Q: The target is a bacterial acyl carrier protein, with this sequence: MKTEIRYGINAIRELLRATGRTPGDIFTEGFDPRDVDFGLSIIWAGLLWQNRDLTVEEVGDFCDEEDGRYVALIGEATEKLISAFRRSFGLKDDEESEGKN

The starting design is a 94-residue minibinder: SIEELREILLELVEEAKKELKEIKKKIEEKAKKAKSKEEEKEVEYDIQFLKVKYLQYVLRADYLIVANNSADDNPELFEEIQKRLEEIYKEVFN

Structure prediction before any mutation:
Amino acid sequence: MKTEIRYGINAIRELLRATGRTPGDIFTEGFDPRDVDFGLSIIWAGLLWQNRDLTVEEVGDFCDEEDGRYVALIGEATEKLISAFRRSFGLKDDEESEGKN
Amino acid sequence: SIEELREILLELVEEAKKELKEIKKKIEEKAKKAKSKEEEKEVEYDIQFLKVKYLQYVLRADYLIVANNSADDNPELFEEIQKRLEEIYKEVFN
């Protein structure tokens, strides 16, 4: 499994479809990162761009292979979601500016 | 209505500050009681989850700015809120 997380418009679309949530539900109410049902969906959507046939169950199994993998991935996913959102809507993205370090 | 948006964002920043500091305090108390390798690792995970919760406040603030069509019209507001959230990050995560 390729593990680089990236959110394009299609990734966001798939996340909304898979969870049945609205953008408001996700972006204004937040989510509990310990809610693995939703957290795995977020991680899964971020992996789809390099793993087109990936299932949420396979992401769960992958997280179980190593202690702390879920926590690392949900952290990276949240950072990448912020960065993708900022780029898409014209907000200044500090991660993009500092990522060249 | 930019003043209304700013008030909403400042309330969100205060909510973030309060919640993140409360959780951090609980994690510190747990860390003082940690005696085993598993307990120490659990504390490390708690800190990582706290960082995720911080990032969710950042995302919520960004969303509110965009949803009110303020991204291009009010870059100073975005910068102010980002600065306040960065101050909270430094206070919580040292």

Where do the two meet?

A: Mostly along the binder's second helix. It covers a largely nonpolar stretch of the target that includes F27, F31, P33, V71, I74, I82, F85 and L91, with the charged R34, E79 and R86 around it. The binder's third helix adds contacts near target L91 and K92. All structures and outcomes here are predictions, with no experimental affinity data behind them.

Q: The starting sequence is our working design, the one each mutant is compared with. What do A71P and F78Q do in the binder's third helix?

A: The prediction is level, so neither swap is kept. Proline touches target L91 as alanine does. Glutamine gives up the ring's contact with target R86 but hydrogen-bonds to the backbone of K92, while binder Q82 loses its hydrogen bond to target D94. These changes may roughly cancel.

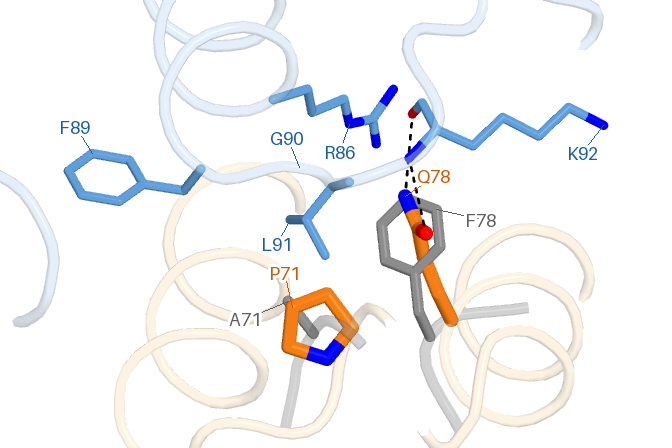
Binder swaps A71P and F78Q near target R86, L91 and K92, with old side chains gray, new ones orange and target residues blue. Here and below, any dashes link polar atoms that lie close in one sampled model; a bond that most other predictions lack is treated as absent in the text.

Q: What about K51R with V58W, in the second helix?

A: That brings a large predicted loss. Arginine gains a salt bridge to target E79, and tryptophan extends valine's contact with target I82 to R86. But binder D62 and F78 stop packing against R86, and binder K41 loses its salt bridge to target D67. The bulky ring may crowd its neighbors, though the swaps are not separated.

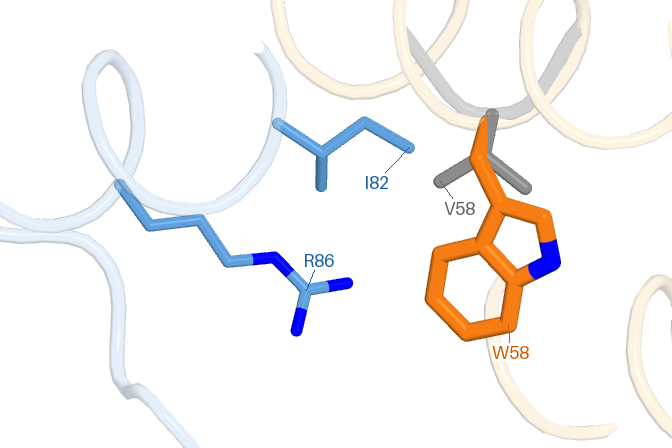
Binder V58W beside target I82 and R86.

Q: And F78Q by itself?

A: It makes no real difference to the prediction. Again the binder trades contact with target R86 for a hydrogen bond to the K92 backbone and loses its bond to D94. Binder E79 also forms a salt bridge with target K92. This position seems to tolerate a polar side chain, but F78 stays.

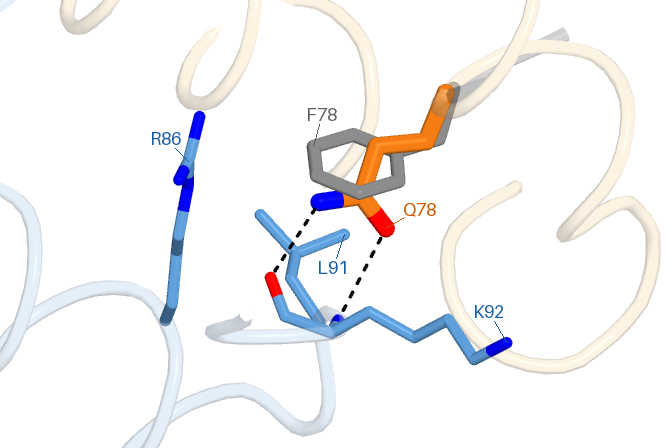
Binder F78Q with target R86, L91 and K92.

Q: What happens with N69S in a binder loop and I88V in the third helix?

A: The mutant comes out ahead in the prediction and becomes the working design. Neither position holds a steady contact with the target before or after, and the salt bridge from binder K41 to target D67 disappears. The contacts do not explain the gain.

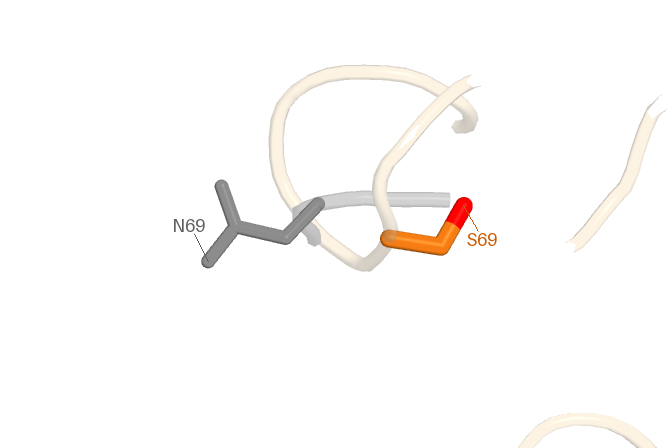
Binder N69S, with no target residue near enough to draw.

Q: How do D46Q and Q48H fare in the second helix?

A: They give a predicted loss. Binder D46 forms a salt bridge with target R34, and neutral glutamine makes no lasting contact in its place. Histidine rests against target V71 much as Q48 does. The missing charge pair is a plausible cause, and the return of binder K41's bridge to D67 does not make up the loss.

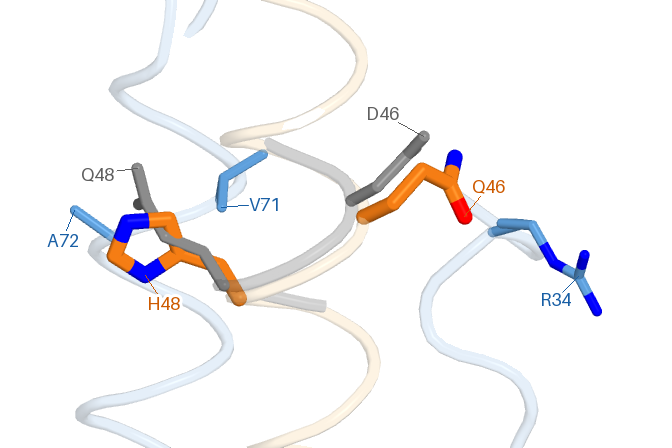
Binder D46Q and Q48H near target R34 and V71.

Q: What about E42Q, one turn before D46?

A: The prediction is essentially unchanged, and the swap is dropped. Binder E42 only grazes target R34, and glutamine has no steady partner. An acid that is merely near the arginine appears to contribute little.

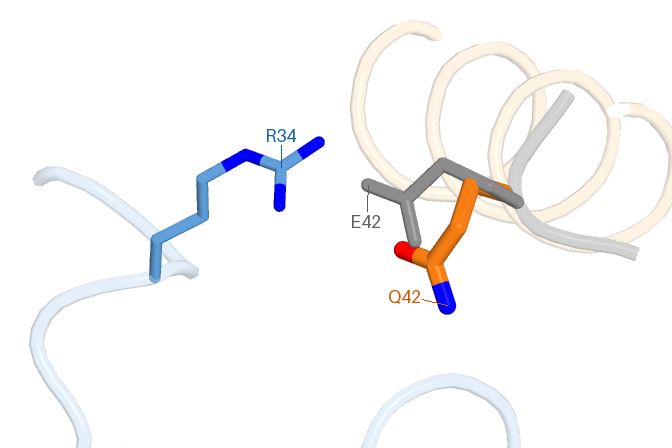
Binder E42Q near target R34.

Q: And Q82L, in the third helix?

A: It comes out behind in the prediction. In the working design, binder Q82 only brushes target R86 and D94, and leucine keeps just the faint contact with R86. Elsewhere, binder Y63 picks up target G24. A nonpolar side chain may suit these charged surroundings poorly, but such light contacts explain little.

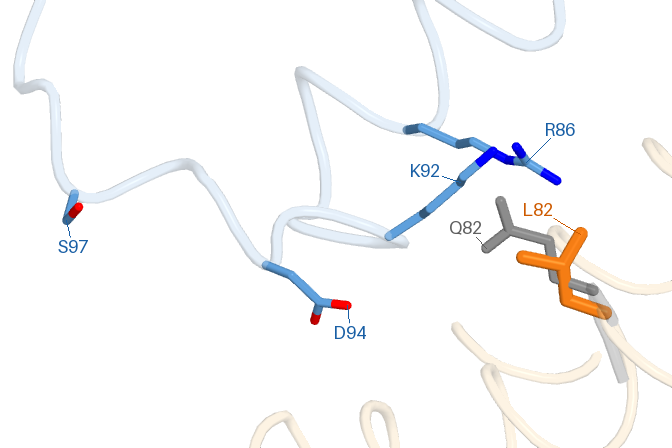
Binder Q82L near target R86, K92 and D94.

Q: What comes of two tyrosines, L55Y and F78Y?

A: The predicted loss is large. Binder Y55 meets the same target residues as leucine: T78, E79 and I82. Binder Y78 keeps the phenylalanine's contacts and adds hydrogen bonds to target R86 and the K92 backbone, while binder V52 gains target F31 and T78. The interface looks richer, so the contacts alone do not account for the result.

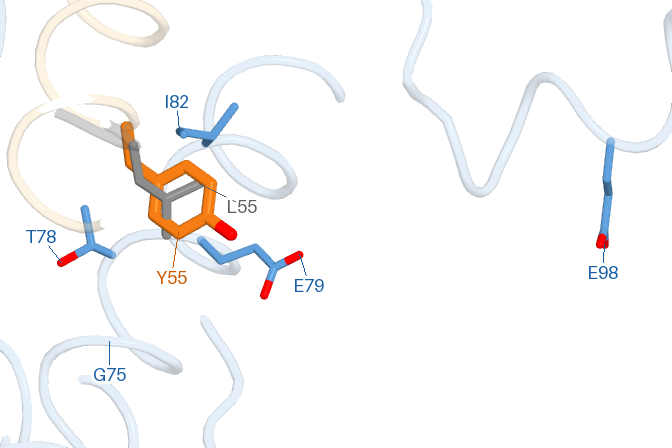
Binder L55Y against target T78, E79 and I82.

Q: What does Q56L do, in the middle of the second helix?

A: It yields a predicted gain and joins the working design. Glutamine lies against target F31 and hydrogen-bonds to its backbone. Leucine gives up that bond, keeps the F31 contact and also reaches target T78, while binder Y63 gains G24. Nonpolar packing between an aromatic ring and a threonine seems to be worth more here than the hydrogen bond.

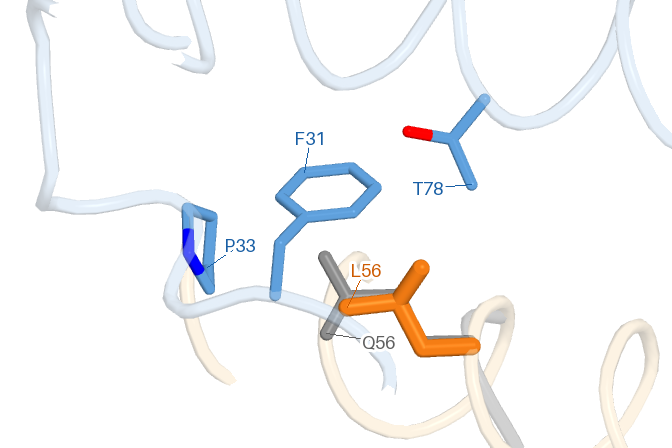
Binder Q56L among target F31, P33 and T78.

Q: And L55Y alone?

A: It falls far behind in the prediction. Tyrosine hydrogen-bonds to target E79 and still touches I82, but loses leucine's contact with target T78. Binder V52 picks up T78 and K41 regains D67, without rescuing the mutant. Both mutants with Y55 do badly, whether or not the ring touches T78, which suggests that it fits this stretch of target helix less well than leucine.

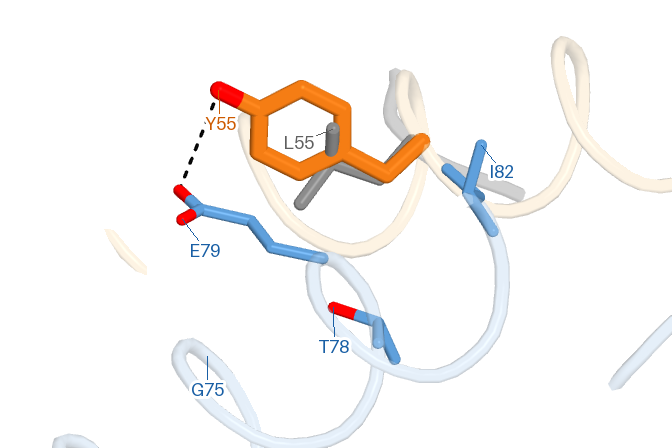
Binder L55Y beside target T78, E79 and I82.

Q: How about D46S with A71L?

A: The result is a predicted loss. Serine replaces the salt bridge to target R34 with a hydrogen bond. Binder position 71 now has no steady target contact as either alanine or leucine. The visible change is the lost charge pair, although an effect of leucine within the binder cannot be excluded.

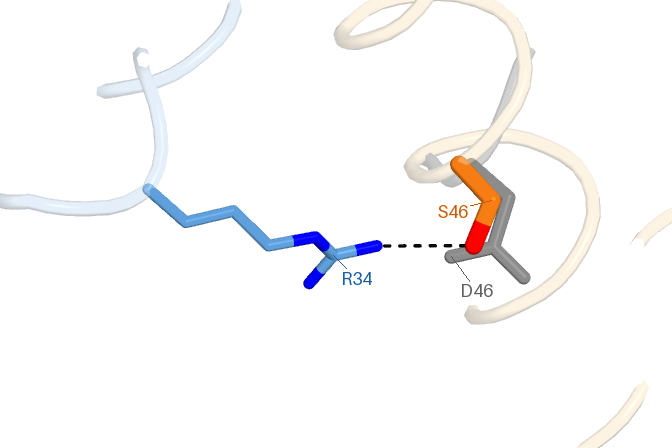
Binder D46S facing target R34.

Q: What if Y45D, in the second helix, accompanies F78Q?

A: The prediction puts that mutant behind. Binder Y45 lies against target D67 and G68 and hydrogen-bonds to the G68 backbone, whereas the short aspartate touches only V71. Binder Q78 makes its familiar trade of R86 for the K92 backbone. Since F78Q is neutral in the starting design, Y45D is the likelier cause, removing a broad ring and placing an acid near target D67.

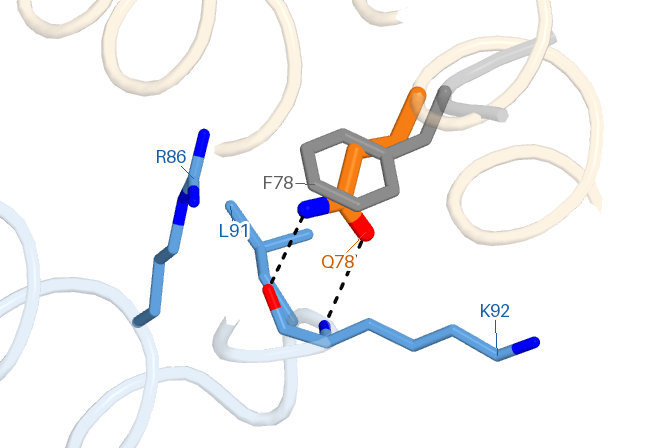
Binder F78Q near target R86, L91 and K92.

Q: What do V52Q and Y63H do along the second helix?

A: Together they cause a large predicted loss. Glutamine keeps valine's contacts with target P33 and I74 and hydrogen-bonds to T78, but binder L56 loses T78. Histidine keeps target F27 and F85 while losing tyrosine's reach to G24 and T28. Either crowding at 52 or reduced coverage at 63 could be responsible.

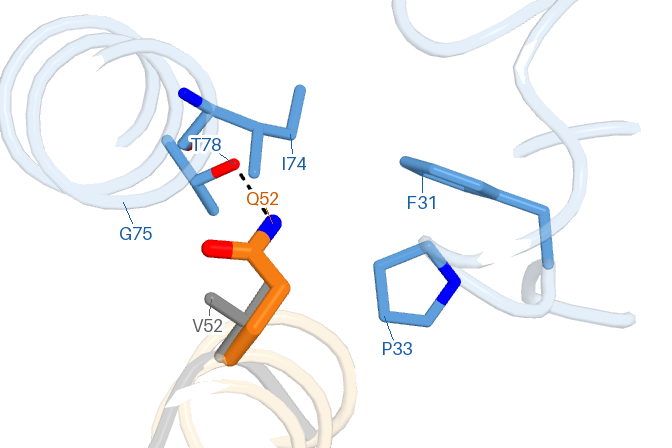
Binder V52Q among target P33, I74 and T78.

Q: And D46N with L59F?

A: This pair shows a predicted loss. Asparagine is close to aspartate in shape, but offers target R34 only a hydrogen bond. Phenylalanine keeps leucine's contacts with target F27, I82 and F85 and adds L81. Its own effect is unclear, but glutamine, serine and asparagine at 46 all appear in losing mutants, which points toward a need for the negative charge.

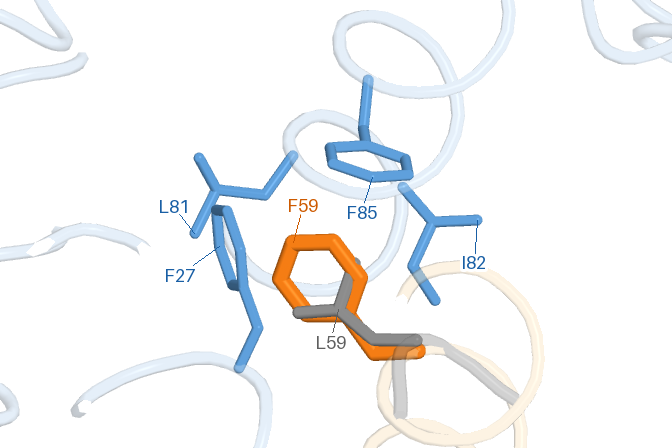
Binder L59F among target F27, L81, I82 and F85.

Q: How does F49H with Y63L turn out?

A: It ends up far behind in the prediction. Histidine keeps target R34 and V71 but loses phenylalanine's contacts with P33 and Y70. Leucine holds F85 and finds I26, yet gives up G24, F27 and T28. Binder R60 gains a hydrogen bond to the target's F27 backbone. Both swaps shrink a broad aromatic contact, and either could drive the loss.

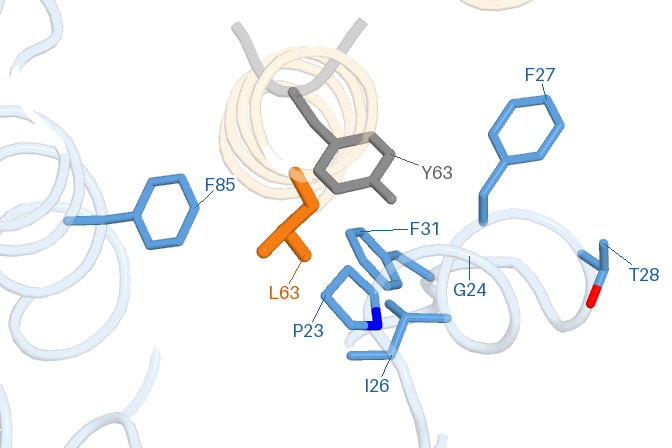
Binder Y63L near target I26, F27, T28 and F85.

Q: What about V52Y?

A: This single swap produces a large predicted loss. Tyrosine touches target P33 and I74, as valine does, and extends to T78, which binder L56 then loses. Glutamine at 52 shows the same pattern, so a longer side chain probably intrudes on space that L56 uses well.

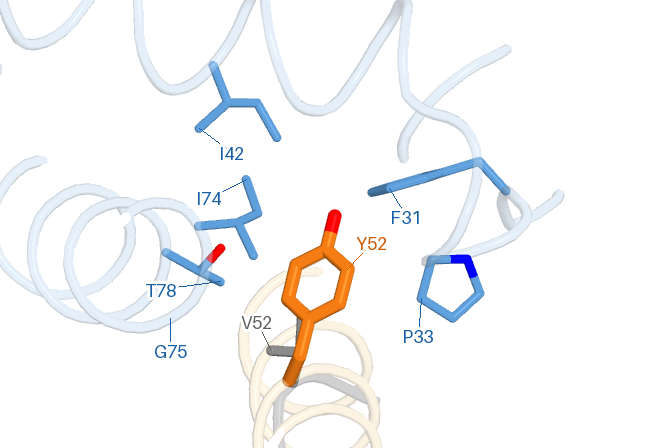
Binder V52Y among target P33, I74 and T78.

Q: And F49W with D62E, both in the second helix?

A: The predicted loss is large, and the modelled complex is too uncertain for new contacts to be read. In the working design, binder F49 sits among target P33, R34, Y70 and V71, while D62 lies against F85 and L91 and forms a salt bridge with R86. Both swaps enlarge a well-surrounded side chain, so either might spoil the fit.

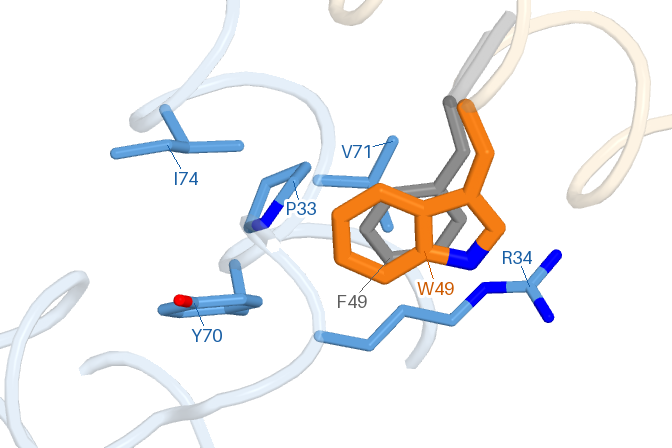
Binder F49W with target P33, R34, Y70 and V71.

Q: What happens with the neighboring swaps Q48E and F49Y?

A: They come out ahead in the prediction, and both enter the working design. Glutamate still touches target V71, and tyrosine keeps P33, R34, Y70 and V71. Binder V52 gains target T78, while Y63 loses G24. Tyrosine preserves the six-membered ring, which may be why it fits, but the contacts do not show which swap supplies the gain.

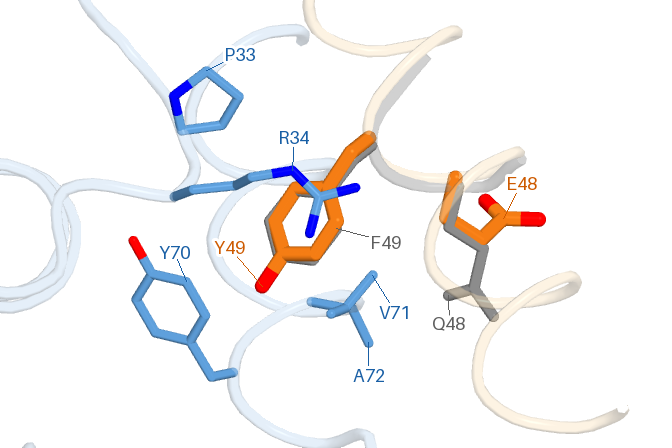
Binder Q48E and F49Y near target P33, R34, Y70 and V71.

Q: What about Y45M with L56H?

A: The prediction shows a large loss. Methionine keeps contact with target G68 and V71 but cannot make tyrosine's hydrogen bond to the G68 backbone. Histidine retains target F31 and loses T78, as does binder V52, though Y63 regains G24. The missing hydrogen bond and the thinner packing around T78 are both plausible causes.

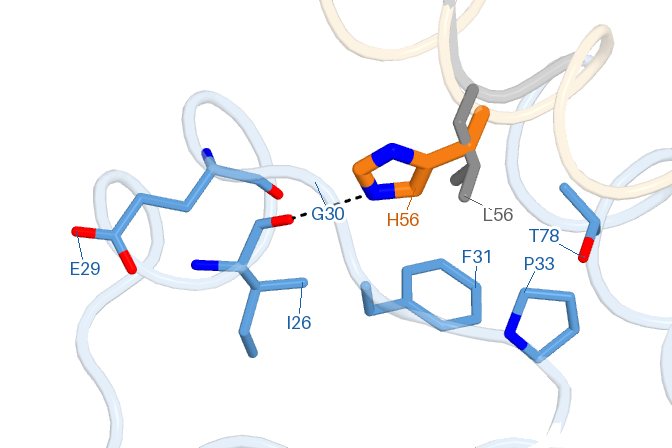
Binder L56H near target F31, P33 and T78.

Q: Which design is best overall?

A: The one carrying Q48E, F49Y, Q56L, N69S and I88V, a large predicted gain over the start, with a confidently modelled interface: SIEELREILLELVEEAKKELKEIKKKIEEKAKKAKSKEEEKEVEYDIEYLKVKYLLYVLRADYLIVANSSADDNPELFEEIQKRLEEVYKEVFN

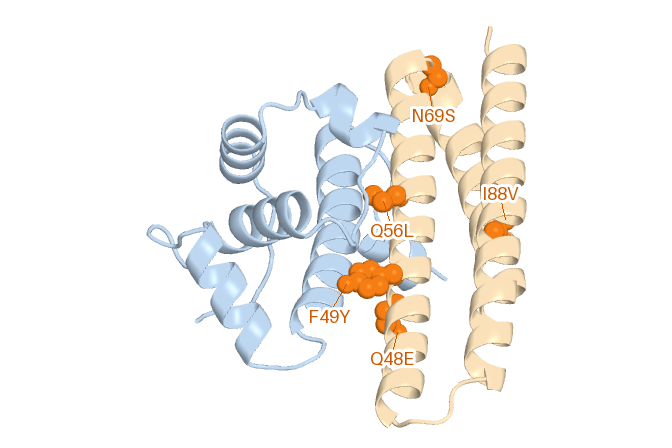
The final complex, with the target pale blue, the binder pale orange and side chains that differ from the start as orange spheres.

Q: So what does this target want from a binder?

A: The predictions favor a helix with a closely fitted nonpolar center. That means a small valine at binder position 52 against target P33 and I74, and leucines at 55 and 56 around target T78. Binder V58, L59 and V66 continue this surface over target I82, F85 and L91.

On either side, they favor aromatic rings: binder Y45 at target G68, Y49 between P33 and Y70, and Y63 over F27 and F85. Binder D46 and D62 supply negative charges for target R34 and R86. Much of this evidence comes from paired swaps, so the individual roles are less certain. Binder positions 42 and 78 appear more forgiving, each accepting glutamine.

The clearest things to avoid are tyrosine at 52 or 55 and leucine at 82. Mutants that neutralize D46, remove the tyrosine at 45 or 63, or put tryptophan at 49 or 58 also fare poorly. An extra hydrogen bond or salt bridge is no guarantee of a predicted gain, and at the center of this site the predictions favor a nonpolar side chain of the right size.